# Reshaping a minibinder against a Corynebacterium HNH endonuclease family protein

The target was an HNH endonuclease family protein from Corynebacterium.

Target sequence: MRVVPERVTVLGYDRARFGGWARVGACTAREAVLAEWFGDGAPAPECGGRGVIADPYTGDDLGPEGADVDHVYPLAAAWDFGAHAWDARRRREFANDVALNLVPVASAVNREKSDLTPAEWLPAPRGLRCGYSVRYLRVAVEWELPVSVADWEAMAEACGVRTRSG

Starting minibinder: MKTFKEKAIELLERVIEELKEEGIDSEELIEIAKDIKEFYEKNEPTDDQYEYHYMILLQDPDVSEIIKELILQ

The predicted pose of the binder on its target:
């Protein structure tokens, strides 16, 4: 995983360049994520889920009707860090990465996070920050996307890592 | 029988020794591994912290190979 000095805006970003929700078996990627988090892991025939989970960004109760499905590594950030050079198929696969990049969260916190990266935004509860950082890094590694120096440092702090050189 | 934390500390000790034996410009990696080991000795790491440290260490292919050999039974 590469660390780069900073995020540089690349012109031409449009969410549509990452496509819409793809099919995952009988469900969309969005429905599959909801079924995984809210269900027993059987998205078909009832794509989606029921019940209540702890919101991974807030720790508050979250139901499936109130959930957005967030890209942990944001699409706009991925575009700026290298996805602008990917073909459309790879961008669509990134946007539909049910295993790593997609989580259900409350609509309000999703809007607050927007396309911000870890140096700019982390979950407000300090106890959730390291888990978020691990997931962000897993996405970066899987998709060969870099993180900025500031993001790297923020994620290290979120996990409580101390370095002698720091 | 060793705890998971004790096994993690021993893994880090072996990684440090292997990096020193290779004689490569590994000083930064050795310092990072020592800092992680000290953190484990003084604290009770969460599962997320263990995973974070594992991901950091796997960035180096020599460290990755050492860890792979050590975790195989």
């Amino acid at each position: 995983m590469r660390v780069v000095p900073e995020r540089v805006t690349v012109l031409g970003y449009d969410r549509a360049r990452f496509g819409g929700w793809a099919r995952v078996g009988a469900c969309t990627a969005r429905e599959a994520v909801l079924a995984e988090w809210f269900g027993d892991g059987a998205p078909a025939p009832e794509c989606g889920g029921r019940g209540v989970i702890a919101d991974p960004y807030t720790g508050d109760d979250l139901g499936p009707e109130g959930a957005d499905v967030d890209h942990v590594y944001p699409l706009a950030a991925a575009w700026d860090f290298g996805a602008h050079a990917w073909d459309a198929r790879r961008r669509r696969e990134f946007a539909n990465d049910v295993a790593l990049n997609l989580v259900p969260v409350a609509s309000a916190v999703n809007r607050e996070k927007s396309d911000l990266t870890p140096a700019e935004w982390l979950p407000a509860p300090r106890g959730l920050r390291c888990g978020y950082s691990v997931r962000y890094l897993r996405v970066a590694v899987e998709w060969e996307l870099p993180v900025s120096v500031a993001d790297w440092e923020a994620m290290a702090e979120a996990c409580g890592v101390r370095t002698r050189s720091g | 029988m060793k705890t998971f934390k004790e096994k993690a500390i021993e893994l880090l000790e072996r990684v440090i020794e292997e990096l020193k034996e290779e004689g490569i410009d590994s000083e930064e990696l050795i310092e990072i591994a020592k800092d992680i080991k000290e953190f484990y000795e003084k604290n009770e790491p969460t599962d997320d912290q263990y995973e974070y440290h594992y991901m950091i260490l796997l960035q180096d292919p020599d460290v990755s190979e050492i860890i792979k050999e050590l975790i195989l039974q």

All structures and binding effects described here were computed, and none should be taken as a laboratory result.

## Helix 3 and its neighbors

Predicted binding improved with Y52F and M55I, both in the binder's third helix. Tyr52 had lain among target Leu137, Met155, Ala156, Cys159 and Val161, hydrogen bonding to the Ala156 backbone. Phe52 gave up that bond but also reached target Val134 and Trp152, which suggested that a plain aromatic ring suited this greasy patch. Ile55 kept target Leu137 while losing methionine's contacts with Arg138 and Val141. Both replacements were carried forward, and this variant became the current lead.

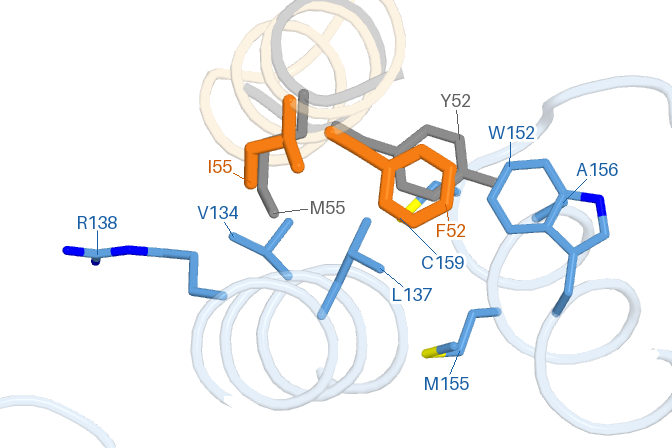
Y52F and M55I near target Val134, Leu137, Trp152 and Cys159, with old side chains in gray, new ones in orange and target residues in blue. The close-ups each come from a single predicted structure, whose polar contacts are dashed; the text counts only contacts that most of the models share.

The modelled effect of F39V, D48N and I55L was strongly unfavorable for binding. In the lead, binder Phe39 of helix 2 grazed target Gly160, Ile55 touched Leu137, and Asp48 sat against Cys130 and Gly131, hydrogen bonding to the latter's backbone. The variant could not be placed reliably on the target, so the cause stayed unresolved, and it was dropped.

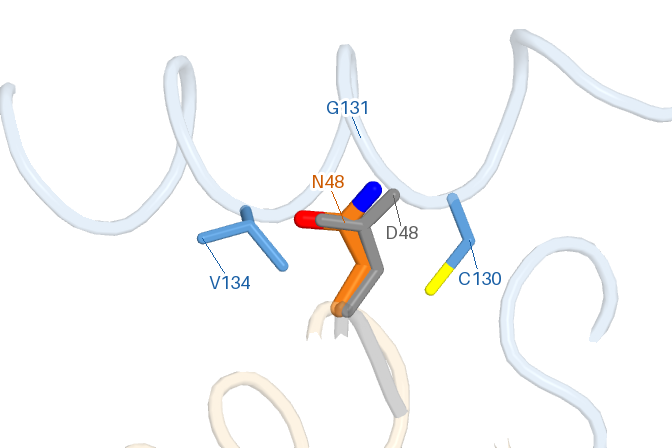
D48N beside target Cys130, Gly131 and Val134.

The binder bearing I55M and Q59E was predicted to stick less well than the current lead, and was set aside. Met55 added target Val134 and Arg138 to its Leu137 contact. Glu59 kept glutamine's hydrogen bond to the target Met1 backbone and its contact with Val141, but no longer nestled against Met1. A charge beside these nonpolar residues may have been costly, although the restored methionine could also have been responsible.

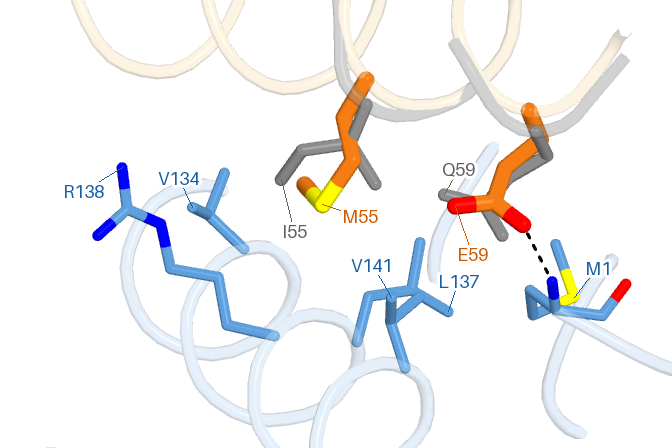
I55M and Q59E with target Met1, Val134, Leu137, Arg138 and Val141.

## Helix 2 and the edges of the interface

With D35S and Q49E, the computed association improved greatly. In binder helix 2, Asp35 had formed a salt bridge with target Arg162; the smaller Ser35 lay against that residue and hydrogen bonded to its backbone. In helix 3, Glu49 lost glutamine's bond to the target Cys159 backbone but touched both Cys130 and Cys159. Binder His53 now bonded to that backbone, and Phe52 reached target Ser133, while Asp48 lost its bond to Gly131. The pair may have seated the helices more snugly, and both replacements entered the lead.

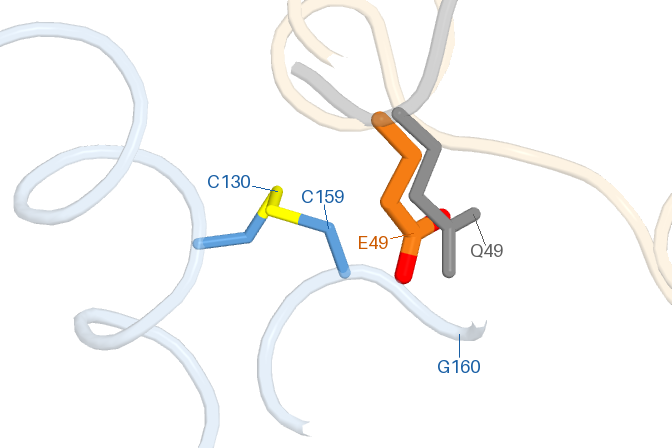
Q49E beside target Cys130, Cys159 and Gly160.

The E31D and K42N replacements in helix 2 were neutral with respect to predicted affinity. Binder Asp31 formed a salt bridge with target Arg164, where Glu31 had held no lasting contact, and position 42 stayed clear of the target with either side chain. An exposed ion pair often gains little because water already satisfies both charges, which might have applied here. The lead was unchanged.

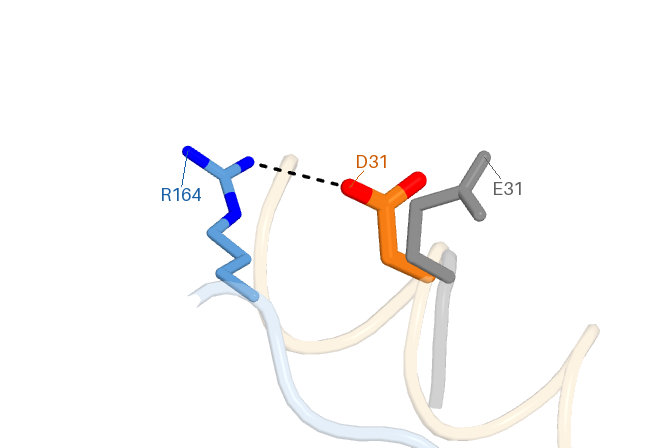
E31D and target Arg164.

Modelled binding after F39L and E49D was far worse than that of the current lead. Binder Leu39 still met target Gly160, but Asp49, a carbon shorter than glutamate, only brushed Cys130 and Cys159. Binder Ser35 also lay less closely against target Arg162. Lost reach at position 49 was a plausible cause, though the ring at 39 had gone too. Neither replacement was kept.

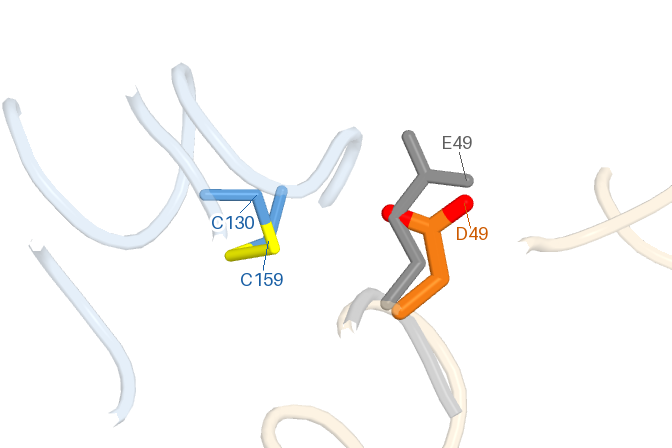
E49D beside target Cys130 and Cys159.

Predicted binding worsened with S35D, Q59E and L70F, which were discarded. Binder Asp35 exchanged serine's backbone hydrogen bond for salt bridges with target Arg162 and Arg164. Glu59 preserved glutamine's contacts with target Met1 and Val141, and position 70, in helix 4, made no lasting contact before or after. The added salt bridges did not rescue the variant, hinting that the backbone bond was worth more.

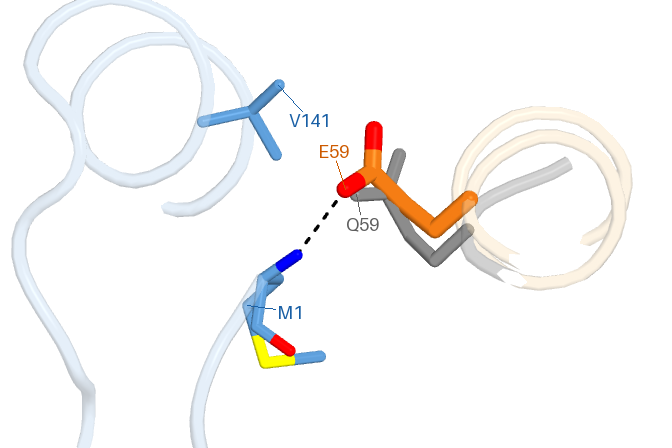
Q59E beside target Met1 and Val141.

The computed effect of E31D, A33V and Y54R was favorable for binding. Binder Asp31 again paired with target Arg164, and this time Glu27 joined the salt bridging while Glu28 settled against the same arginine. Neither position 33 in helix 2 nor position 54 in helix 3 engaged the target, before or after. Since E31D had been neutral alongside K42N, the other replacements may have helped indirectly, but the contacts did not show how. All three became part of the lead.

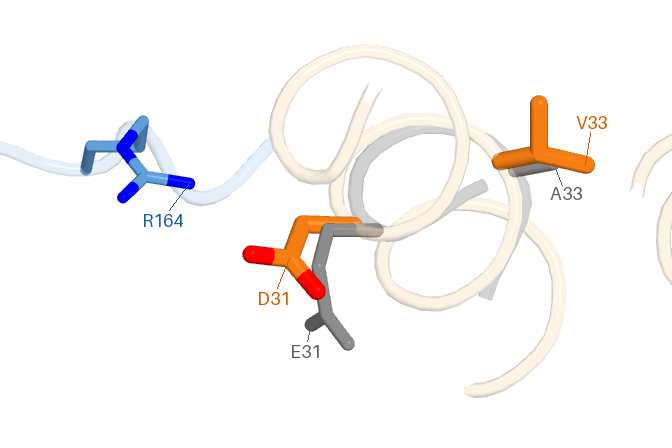
E31D and A33V, with target Arg164.

## The hydrophobic patch and its rim

The binder bearing I32F, E49Q and F52Y was expected to stick about as well as the current lead, which stayed in place. Binder Ile32 had skimmed target Trp152 and Val161, whereas Phe32 lay against Arg164. Gln49 regained its bond to the target Cys159 backbone, and Tyr52 covered less of the patch, losing Ser133, Val134, Trp152 and Met155. Binder Ser35 lost its backbone bond as helix 2 rearranged its salt bridges. Gains and losses may have cancelled.

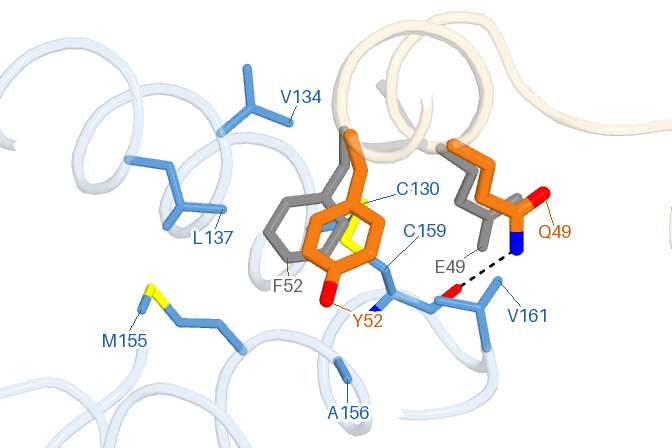
F52Y and E49Q among target Cys130, Val134, Leu137, Met155, Cys159 and Val161.

With E27V, E49D and F52S, the modelled association deteriorated sharply, and the variant was rejected. No trustworthy complex emerged. The replacements removed the binder acid that paired with target Arg164, shortened the side chain beside Cys130 and Cys159, and put a small polar group in place of the central ring. Losing that ring's broad nonpolar surface probably mattered, though it was not tested alone.

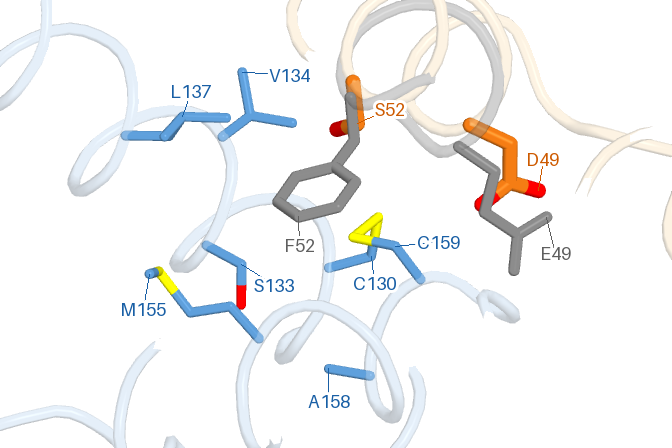
F52S and E49D, with the variant overlaid on the earlier design's pose, near target Cys130, Val134, Leu137, Met155 and Cys159.

The E49K and I56T replacements greatly reduced predicted affinity and were not retained. Binder Lys49 still touched target Cys130 and Cys159, but with the opposite charge. In helix 3, Ile56 had spanned target Trp152 and Val161, while the smaller, more polar Thr56 reached only Trp152. Binder Glu27 also lost its salt bridge, although Asp48 recovered its bond to target Gly131. Either the charge reversal or the thinner hydrophobic contact could have been at fault.

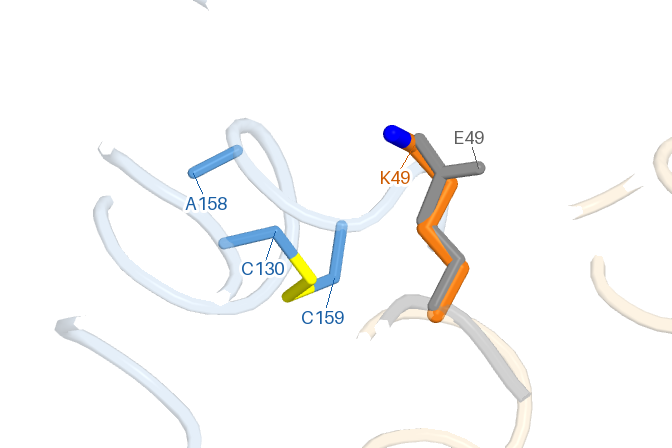
E49K beside target Cys130, Ala158 and Cys159.

Computed binding after E49D and I56F fell far below that of the current lead, which was kept. Binder Asp49 made only glancing contact with target Cys130, Ala158 and Cys159. Phe56 retained target Trp152 but lost Val161, which binder Ile36 now touched, and Glu27 and Glu28 both left target Arg164. Extra bulk at 56 had not bought broader contact, perhaps because a flat ring fitted the space poorly.

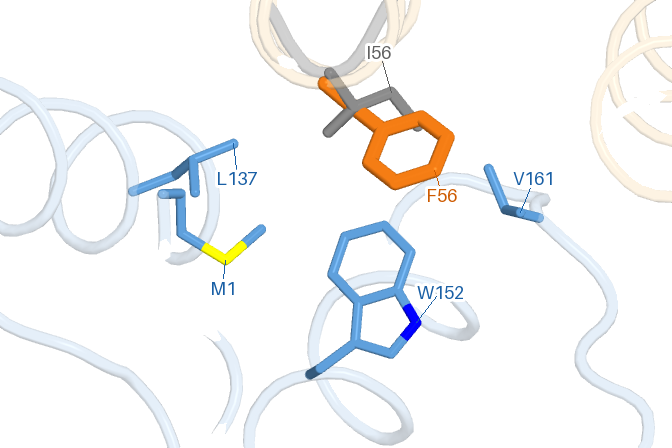
I56F among target Met1, Leu137, Trp152 and Val161.

## The contacts around target Gly160 and Arg138

Predicted binding worsened greatly with E38R, F39A and E51Y, so none was adopted. Binder Arg38 lost glutamate's faint contact with target Arg162, a like charge now, and Ala39 scarcely reached Gly160. In helix 3, Tyr51 lay against target Val134, Leu137 and Arg138 but could not reproduce the salt bridge from Glu51 to Arg138. Binder Glu27 lost its bridge too. New nonpolar contacts elsewhere apparently did not compensate.

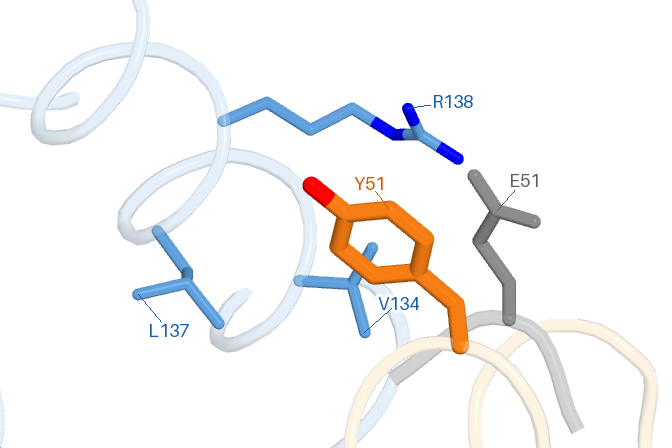
E51Y beside target Val134, Leu137 and Arg138.

The modelled effect of F39S and I56Y was strongly unfavorable, and the lead stood. Binder Ser39 lost hold of target Gly160, Tyr56 kept Trp152 but not Val161, and the Glu27 salt bridge disappeared. Threonine, phenylalanine and tyrosine at 56 had now each lost target Val161, suggesting that isoleucine's branched, nonpolar shape fitted best.

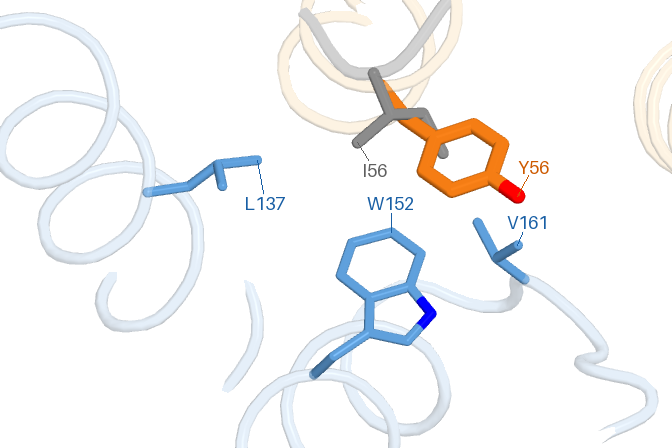
I56Y among target Leu137, Trp152 and Val161.

The binder bearing E49R and E51M was predicted to stick far less well than the current lead and was abandoned. Its position on the target was too uncertain for contacts to be read. Methionine could not form the salt bridge to target Arg138, and arginine reversed the charge beside Cys130 and Cys159. A more positive helix 3 may have been a poor match for this arginine-bearing surface.

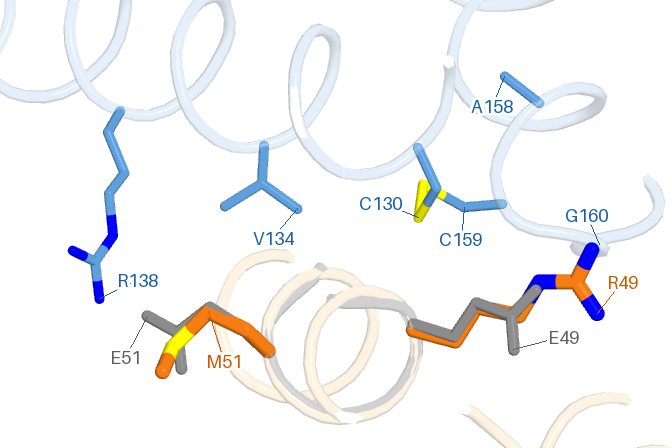
E49R and E51M near target Cys130, Val134, Arg138 and Cys159.

With E27T and F39S, the computed association deteriorated, and both were left behind. Binder Thr27 lost the salt bridge to target Arg164, and Ser39 only skimmed Gly160. Binder Glu28 and Ile56 also parted from target Arg164 and Val161, respectively. Glycine leaves the backbone open for a large ring to rest on, so serine may have been too small. The drop was milder than with F39S and I56Y, again casting suspicion on Tyr56.

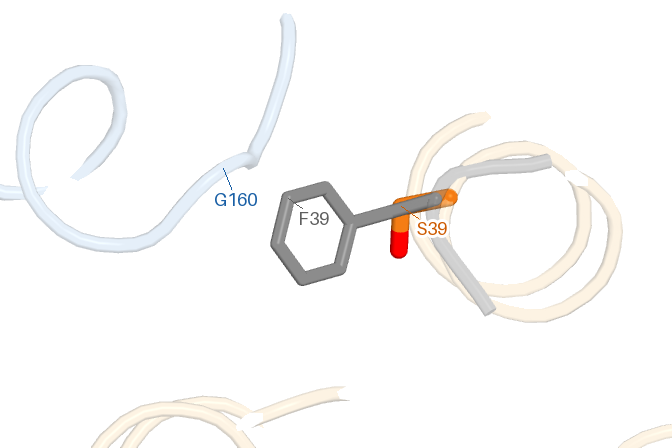
F39S beside target Gly160.

## The polar positions flanking the patch

The S35D and D47E replacements reduced predicted affinity and were not carried forward. Binder Asp35 still touched target Arg162 but lacked serine's backbone hydrogen bond, and Glu27 lost its bridge to Arg164. Position 47 in helix 3 had no lasting contact with either acid. This echoed the earlier S35D variant and supported an inferred preference for serine.

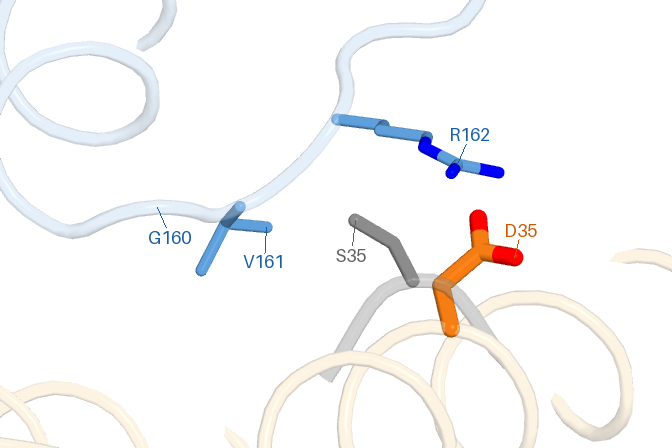
S35D beside target Gly160, Val161 and Arg162.

Modelled binding after I32Q, E49D and E51L was far worse than that of the current lead, and the variant was discarded. Binder Gln32 grazed target Trp152 but no longer Val161, and Asp49 again made only faint contacts. Leu51 kept target Val134 while losing Arg138 altogether, and the Glu27 bridge broke. A short side chain at 49 and an uncharged one at 51 were both plausible causes.

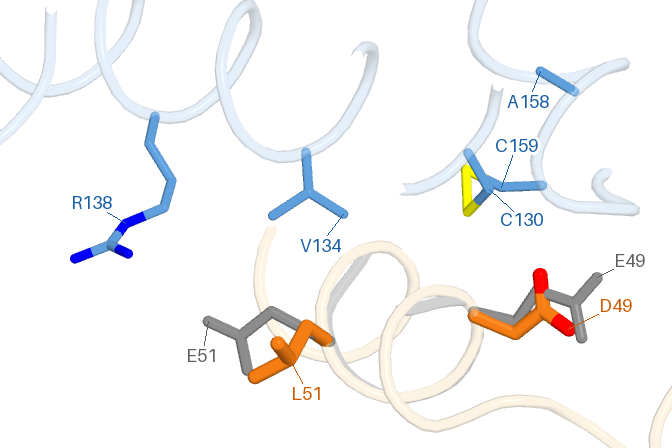
E51L and E49D near target Cys130, Val134, Arg138 and Cys159.

Predicted binding held with K42N and E49H, leaving the lead unchanged. Binder position 42 again stayed away from the target. His49 preserved the contacts with target Cys130 and Cys159, although binder Phe52 lost Val161. Together with the neutral Gln49 variant, this suggested that position 49 needed sufficient reach more than a negative charge.

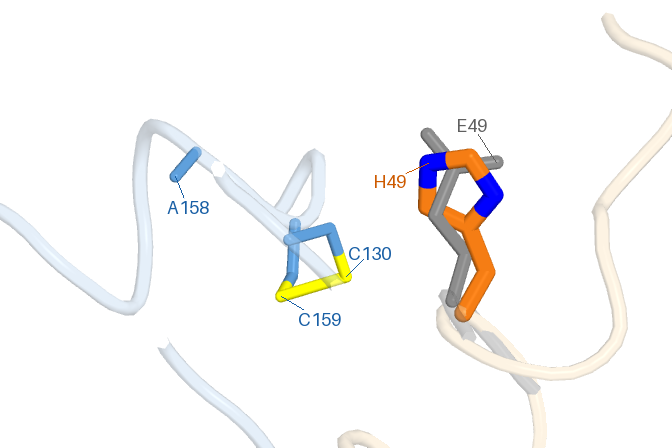
E49H beside target Cys130, Ala158 and Cys159.

## The complex as a whole

The best design carried E31D, A33V, D35S, Q49E, Y52F, Y54R and M55I. Its interface was modelled with confidence, and it was predicted to bind far better than the starting minibinder.

Final sequence: MKTFKEKAIELLERVIEELKEEGIDSEELIDIVKSIKEFYEKNEPTDDEYEFHRIILLQDPDVSEIIKELILQ

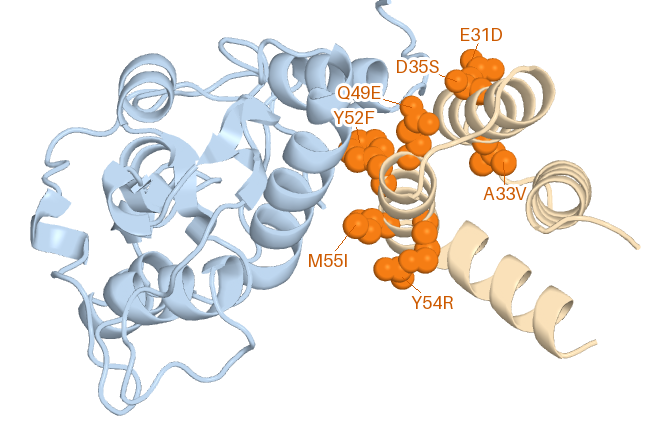
The whole final complex, with the target in pale blue, the binder in pale orange and side chains that differ from the start as orange spheres.

The predictions favored a nonpolar center on binder helix 3: an aromatic residue at 52, preferably phenylalanine, over the patch around target Leu137, Trp152 and Met155, with Ile55 against Leu137 and Ile56 spanning Trp152 and Val161. Around it, they favored Glu51 paired with target Arg138, Asp48 beside Gly131, and His53 and Gln59 bonded to the Cys159 and Met1 backbones. Position 49 suited glutamate, with histidine and glutamine apparently tolerated. On helix 2, they favored Ser35 at the target Arg162 backbone, Phe39 over Gly160, and acids at 27, 28 and 31 around Arg164.

The predictions argued against aspartate, lysine or arginine at binder position 49, threonine or aromatics at 56, serine at 52, smaller residues at 39, losing the acid at 51, and acids at 35 or 59. Because every variant combined replacements, these preferences remained inferences from recurring patterns or lost contacts.